# Designing a minibinder against an oyster C-type lectin domain

The target is a C-type lectin domain-containing protein from Ostreidae.

Target sequence: MIRTIGCLFNLLHIAFGCLIGWTPFNTSCYHLSGESTSWMDAMKMCEMRGAYLAHVDAASEDDFITSLMKTNGVHNVWLGGSDWSVEGQWVWEPEGTPFQYSRFSSGKPDNKNGENCLVKQAHHHYHWNDNDCDDHNAYICENRNNLGNPAVG

Starting binder sequence: DDDDDDDDDDDDDRRERERRQYRKDVRFLASFLRYLADVDDDETKRALRAFEEALKKDEMVFTRDEIREAFAKAMKRYRERLERERRRRR

This is the structural model for those sequences.
Amino acid sequence: MIRTIGCLFNLLHIAFGCLIGWTPFNTSCYHLSGESTSWMDAMKMCEMRGAYLAHVDAASEDDFITSLMKTNGVHNVWLGGSDWSVEGQWVWEPEGTPFQYSRFSSGKPDNKNGENCLVKQAHHHYHWNDNDCDDHNAYICENRNNLGNPAVG
Amino acid sequence: DDDDDDDDDDDDDRRERERRQYRKDVRFLASFLRYLADVDDDETKRALRAFEEALKKDEMVFTRDEIREAFAKAMKRYRERLERERRRRR
Repeated sequence: MIRTIGCLFNLLHIAFGCLIGWTPFNTSCYHLSGESTSWMDAMKMCEMRGAYLAHVDAASEDDFITSLMKTNGVHNVWLGGSDWSVEGQWVWEPEGTPFQYSRFSSGKPDNKNGENCLVKQAHHHYHWNDNDCDDHNAYICENRNNLGNPAVG
Repeated sequence: DDDDDDDDDDDDDRRERERRQYRKDVRFLASFLRYLADVDDDETKRALRAFEEALKKDEMVFTRDEIREAFAKAMKRYRERLERERRRRR
């Protein structure tokens, strides 16, 4: 009985392929932080977890992140986008890849006042905005390889 | 007695905003370079010392373009470190 229950827990964990406290979606695992930090510290915290600030490549991924925010009552999250390297040129960091998909609020980004970091905001219908990188927001980490490398689960 | 603030106040306000933004930008870049300093890279360490020195002296010795270019280079080095670490795990 106890061994059967323990095996069921392991099988359920393997089936989802994400660490405890991470939520699966498609081929990635996501973690919404319990704390607020600057964009730089958020990137560092994600790397310490073997992950990166979330890269949003499709509307379905953006909608999933909206659901995470709503479920947890979180109003603002850092994403992995920045135009810090080249003003007006938004890329996913650290890879420097251009956005294929975006959901900026109308009239954004405006890049005035040194707002170079990407935030997703409930007050703008969960659309994106450029924001001061030193502001403190919650953040979402993504680990793309957990589901693609189950290592026997 | 100050019912009219004038051109001198506006110029002082603009210069202060520019200096504040400069300090924020250099501090942001220095924080990222310090994060990379656990990499054995003398160029990164020299750059970090230069930006920290500029902050200590409160001197606007770097242009905005120079700061952004330094960030782009630092981000590229960070990406290269992550790629090397990924290859070692294979």

Every structure and binding effect described here is a computed prediction, and none has been measured.

## The contact with the target's Glu47

What happens when we change the binder's leucine 82 to methionine, in helix 3? The design is predicted to bind better. Leu82 packs against the target's Glu47 and Pro94, whereas Met82 touches only Glu47; elsewhere, the binder's Arg68 picks up the target's Ser85. A flexible, unbranched side chain may fit more easily here, though the contacts do not clearly explain the gain. This design becomes the template, the best so far, on which the next trial builds.

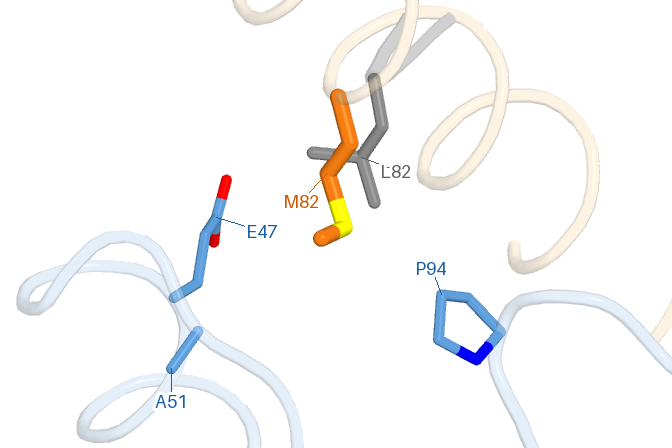
Leucine 82 to methionine near the target's Glu47, Ala51 and Pro94, with the old side chain gray, the new one orange and target residues blue. The close-ups each come from a single predicted structure, whose polar contacts are dashed; the discussion ignores those that don't recur across predictions.

## Around the target's Trp84

Suppose we make three substitutions together: aspartate 25 to asparagine, phenylalanine 71 to asparagine and arginine 79 to asparagine? The result is expected to be a far weaker binder, with no reliable placement on the target. In the template, Asp25 in helix 1 leans on the target's Trp84. From helix 3, Phe71 covers the target's Trp84 and Ser85, while Arg79 meets its Pro94 and Glu95. Losing an aromatic ring could be costly, but this trial cannot apportion the blame.

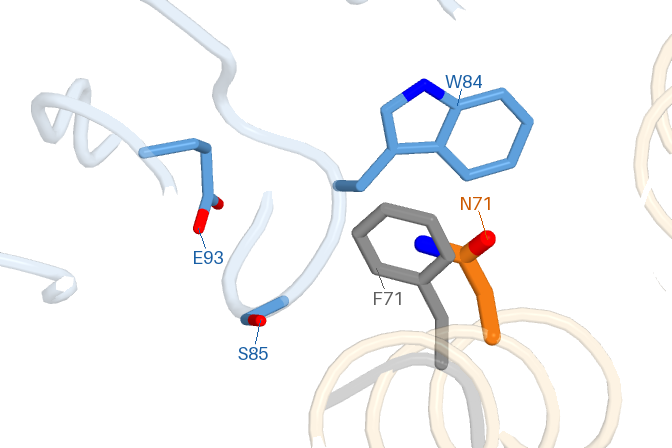
Phenylalanine 71 to asparagine, with the target's Trp84, Ser85 and Glu93.

What about phenylalanine 28 to lysine, in helix 1? This is expected to reduce affinity sharply. Phe28 nestles among the target's Trp39, Met40, Trp84 and Cys133, and with lysine the binder has no convincing docked position. Burying a charge among those nonpolar groups is probably unfavorable.

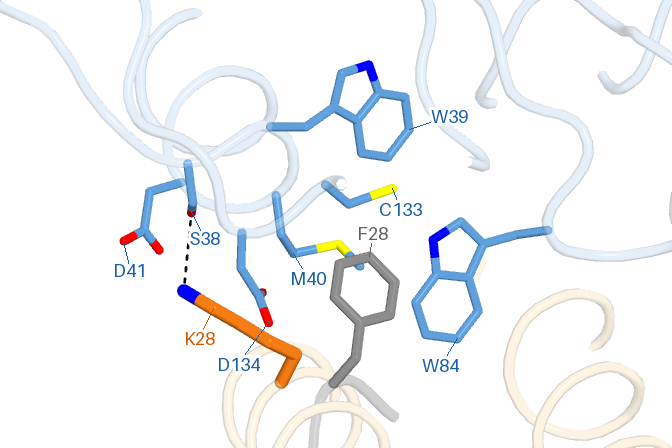
Phenylalanine 28 to lysine, with the target's Trp39, Met40, Trp84 and Cys133.

How does arginine 68 to lysine fare, in helix 3? It underperforms badly in silico. Arg68 hydrogen-bonds to the backbone of the target's Asp83 and Trp84 and packs on its Trp84 and Ser85. Lysine keeps only the Trp84 backbone bond and the Ser85 contact. The charge is unchanged, so the loss likely reflects arginine's broad, flat tip, which offers several hydrogen bonds along with a packing surface.

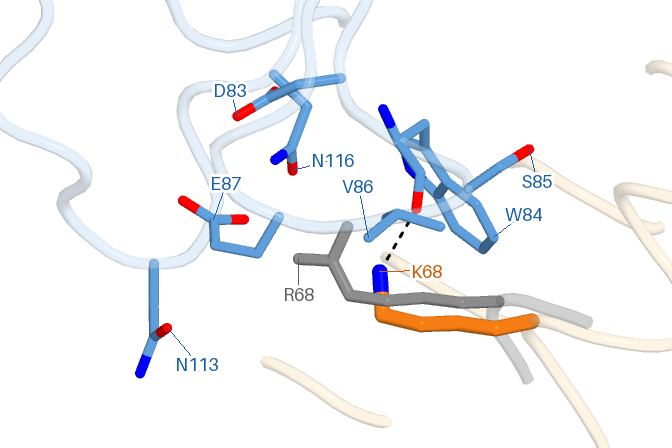
Arginine 68 to lysine, with the target's Asp83, Trp84, Ser85 and Glu87.

And if we change phenylalanine 28 to histidine? The design is predicted to bind much worse. His28 still touches the target's Trp84 and hydrogen-bonds to its Asp134, but gives up Trp39, Met40 and Cys133. The binder's Ile67 also leaves the target's Trp84, and Phe71 trades the target's Ser85 for Met40. A smaller, polar ring seems a poor filling for this pocket.

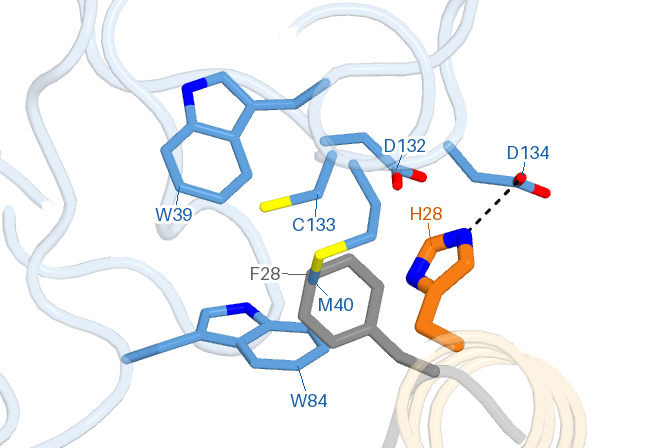
Phenylalanine 28 to histidine, with the target's Trp39, Met40, Trp84 and Asp134.

What does phenylalanine 28 to glycine do? A large drop in affinity is expected. Of the ring's former partners, Gly28 merely grazes the target's Met40. The binder's Gln21 and Phe71 gain contacts with the target's Gly114 and Met40, respectively, but these apparently cannot replace the ring. Glycine also tends to destabilize helices.

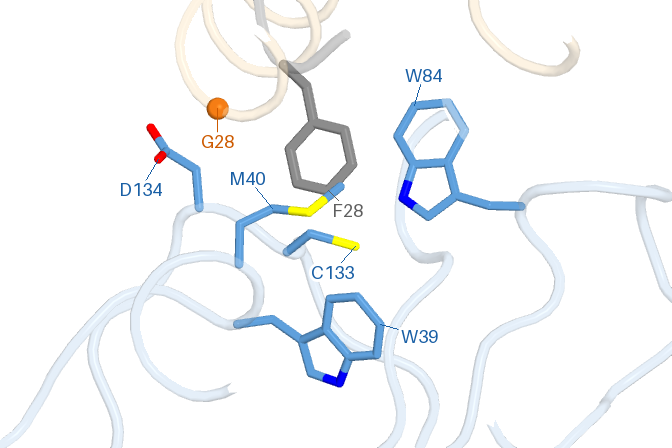
Phenylalanine 28 to glycine, with the target's Trp39, Met40, Trp84 and Cys133.

## Beside the target's Met43

Where does tyrosine 78 to phenylalanine, in helix 3, leave us? Predicted binding is about the same. Both rings pack against the target's Met43, Glu47 and Pro94, which suggests that the hydroxyl adds little. With no clear gain, the template keeps Tyr78.

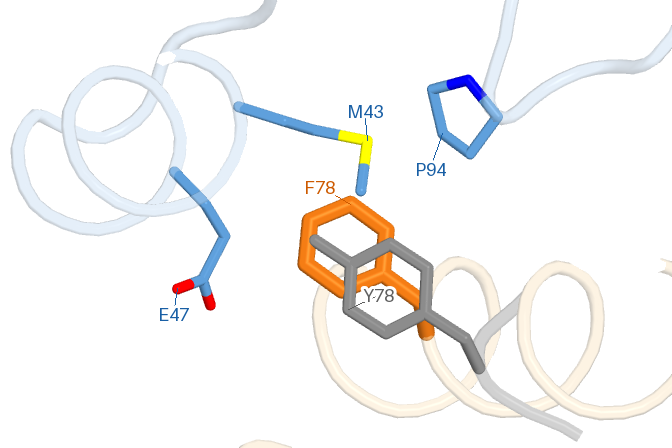
Tyrosine 78 to phenylalanine, with the target's Met43, Glu47 and Pro94.

## The target's Asp132 and Trp84 loops

What follows from changing lysine 24 to serine, in helix 1? We get what is expected to be a much weaker binder. Lys24 forms a salt bridge with the target's Asp132, while Ser24 makes a hydrogen bond to its Asp134 instead. The binder's Phe71 also loses the target's Ser85. This acidic loop seems to prefer a long, positive side chain to a short, neutral one.

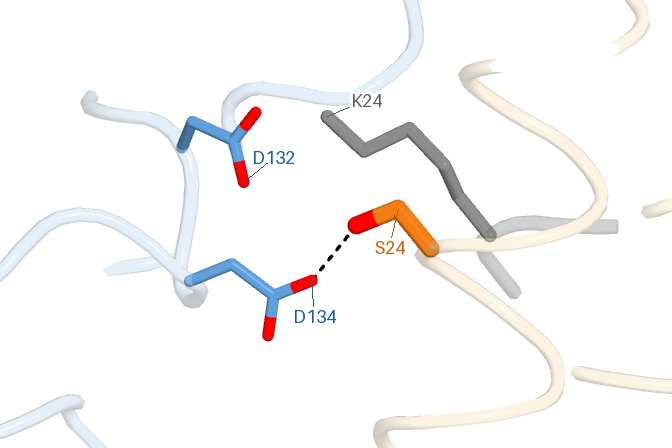
Lysine 24 to serine, with the target's Asp132 and Asp134.

Now consider arginine 68 to phenylalanine: what would you expect? It is predicted to bind far worse. Phe68 packs on the target's Trp84 and Glu87, but its side chain cannot make arginine's hydrogen bonds to the Asp83 and Trp84 backbone. Taken with the lysine trial, this suggests that neither charge nor a flat surface suffices alone.

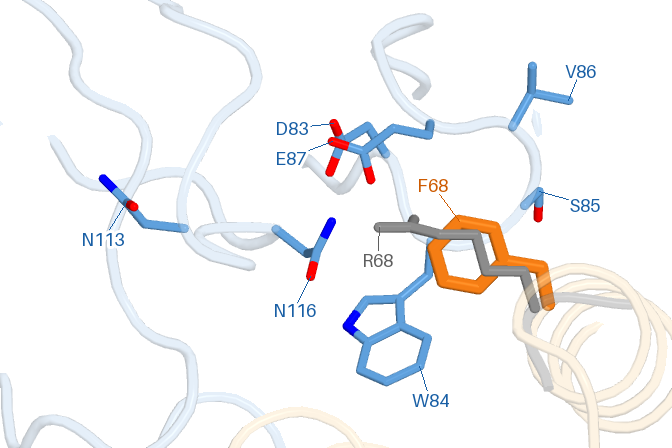
Arginine 68 to phenylalanine, with the target's Asp83, Trp84 and Glu87.

How about phenylalanine 28 to glutamine? It underperforms in silico, though less severely than the earlier replacements here. Gln28 hydrogen-bonds to the target's Trp84 and Asp132 and packs on Trp84 and Asp134, abandoning Trp39, Met40 and Cys133. The binder's Gln21 gains a bond to the target's Gly114 backbone, while Phe32 loses the target's Met43. The new polar bonds may partly offset the lost packing.

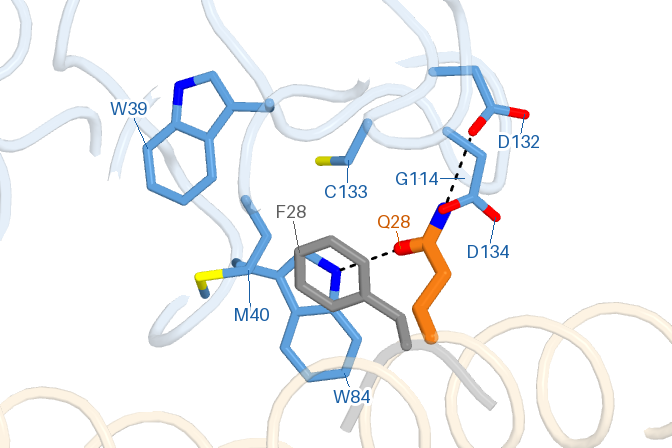
Phenylalanine 28 to glutamine, with the target's Trp39, Trp84, Asp132 and Asp134.

Then what of phenylalanine 28 to valine? Affinity is expected to fall steeply. Val28 reaches only the target's Trp84, and the binder's Phe71 slips off the target's Ser85. Being nonpolar is apparently not enough: every replacement tried here fails to span the pocket as phenylalanine does.

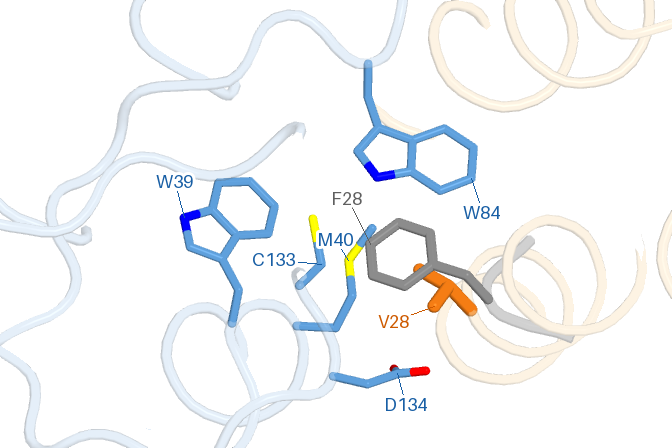
Phenylalanine 28 to valine, with the target's Trp39, Met40, Trp84 and Cys133.

## The target's Pro94 loop

What comes of arginine 79 to isoleucine, in helix 3? The design underperforms by a wide margin in silico. Arg79 lies against the target's Pro94 and Glu95 and hydrogen-bonds to the Glu95 backbone. Ile79 retains only Pro94, so a branched, nonpolar side chain may be ill suited to reaching the acidic Glu95.

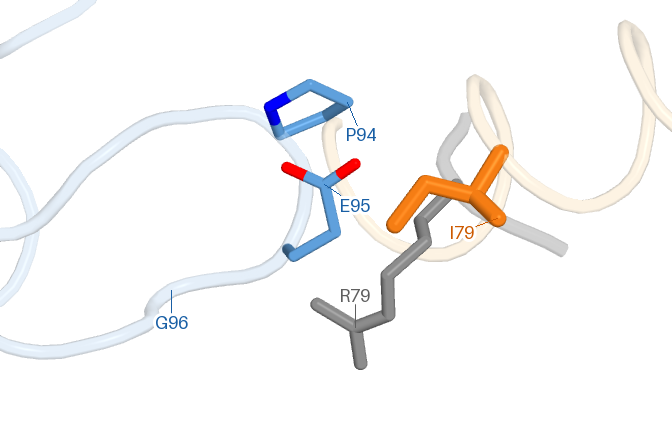
Arginine 79 to isoleucine, with the target's Pro94, Glu95 and Gly96.

## Along the binder's helix 1

What if we change leucine 29 to lysine? Much worse binding is predicted. Leu29 only brushes the target's Trp84; Lys29 packs against it, but the whole binder shifts. Its Ile67 loses the target's Trp84, and its Met75 loses the target's Met43 and Glu93. Accommodating a long, charged side chain here probably disturbs the packing of helix 3.

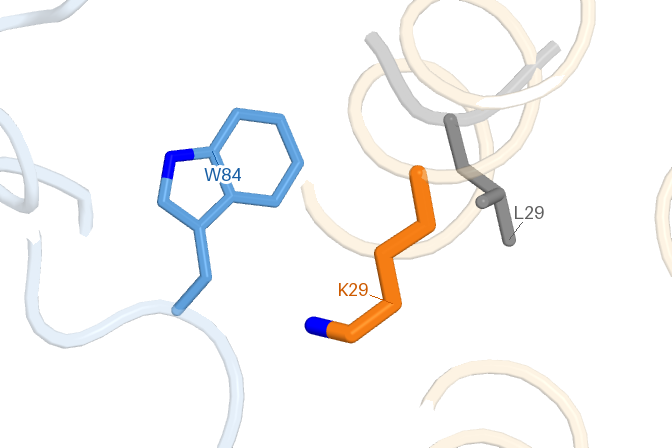
Leucine 29 to lysine, with the target's Trp84.

How does the design respond to tyrosine 35 to threonine? Expected affinity hardly changes. Tyr35 packs on the target's Lys44 and hydrogen-bonds to its Glu47, while Thr35 keeps just the Lys44 contact. That hydrogen bond seems dispensable, but the template retains Tyr35.

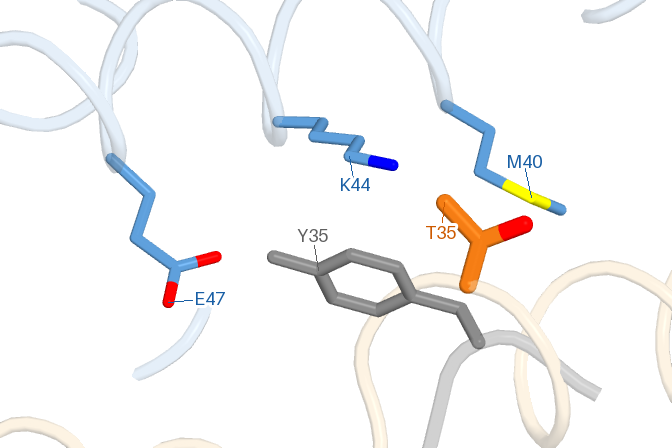
Tyrosine 35 to threonine, with the target's Met40, Lys44 and Glu47.

## From the target's Glu95 to Glu47

What is the effect of arginine 79 to histidine? It is expected to enhance affinity. His79 packs on both Pro94 and Glu95 of the target, although arginine's backbone hydrogen bond is gone, and the binder's Lys24 gains contact with the target's Asp134. Since isoleucine loses Glu95 altogether, lying against that residue may matter more than bonding to its backbone. His79 joins Met82 in the template.

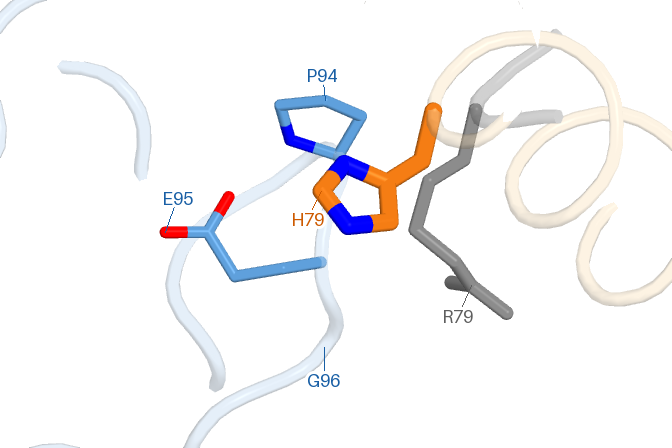
Arginine 79 to histidine, with the target's Pro94, Glu95 and Gly96.

And tyrosine 78 to histidine? It performs on a par with the template in silico. Here Tyr78 packs on the target's Met43, Glu47 and Pro94 and hydrogen-bonds to Glu47 and the Met43 backbone. His78 keeps only the Glu47 interactions. The binder's Met82 reaches the target's Pro94, perhaps compensating, while Arg81 loses its salt bridge to Glu47. This position seems to accept various rings, and Tyr78 stays.

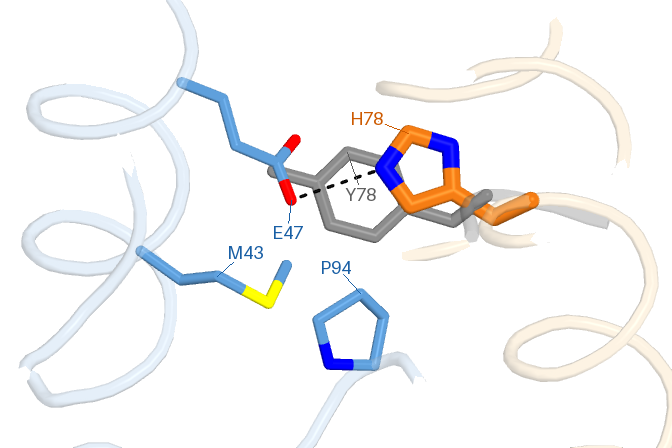
Tyrosine 78 to histidine, with the target's Met43, Glu47 and Pro94.

What happens when we combine leucine 29 to valine, arginine 77 to lysine and glutamate 85 to lysine? The combination outperforms the template in silico. In helix 3, Glu85 sits close to the like-charged Glu47 of the target, and Lys85 turns that repulsion into a salt bridge. Val29 packs on the target's Trp84, which Leu29 does not steadily touch. Position 77 makes no lasting target contact either way, and the binder's Tyr35 stops packing on Glu47. The charge reversal is a plausible contributor, but no substitution is tested alone. All three are carried forward.

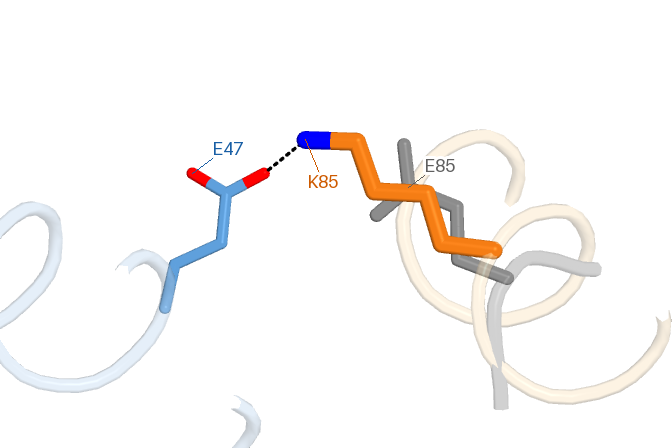
Glutamate 85 to lysine, with the target's Glu47.

## What this target wants from a binder

The best design carries Val29, Lys77, His79, Met82 and Lys85. It is predicted to bind far better than the starting binder, with a confidently modelled interface.

Final binder sequence: DDDDDDDDDDDDDRRERERRQYRKDVRFVASFLRYLADVDDDETKRALRAFEEALKKDEMVFTRDEIREAFAKAMKKYHERMERKRRRRR

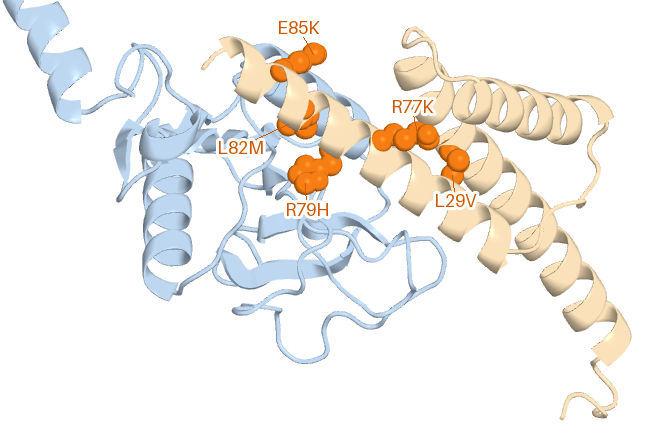
The whole final complex, with the target pale blue, the binder pale orange and side chains that differ from the start as orange spheres.

The predictions favor a nonpolar center, with the binder's Phe28 set among the target's Met40, Trp84 and Cys133. The binder's Val29, Phe32, Ile67, Phe71 and Met75 extend this packing, though their individual contributions are not isolated.

Around that center, they favor positive side chains facing the target's acids: Lys24 toward Asp132 and Asp134, Arg81 and Lys85 toward Glu47, and Arg68 toward Glu87 and the Trp84 backbone. Histidine is preferred at binder position 79, against the target's Pro94 and Glu95, and methionine at 82. Positions 35 and 78 tolerate the changes tried.

The predictions argue against smaller or polar residues at binder position 28, lysine at 29, serine at 24, isoleucine at 79 and replacing Arg68, even with lysine. An acidic side chain facing the target's Glu47 is probably also best avoided.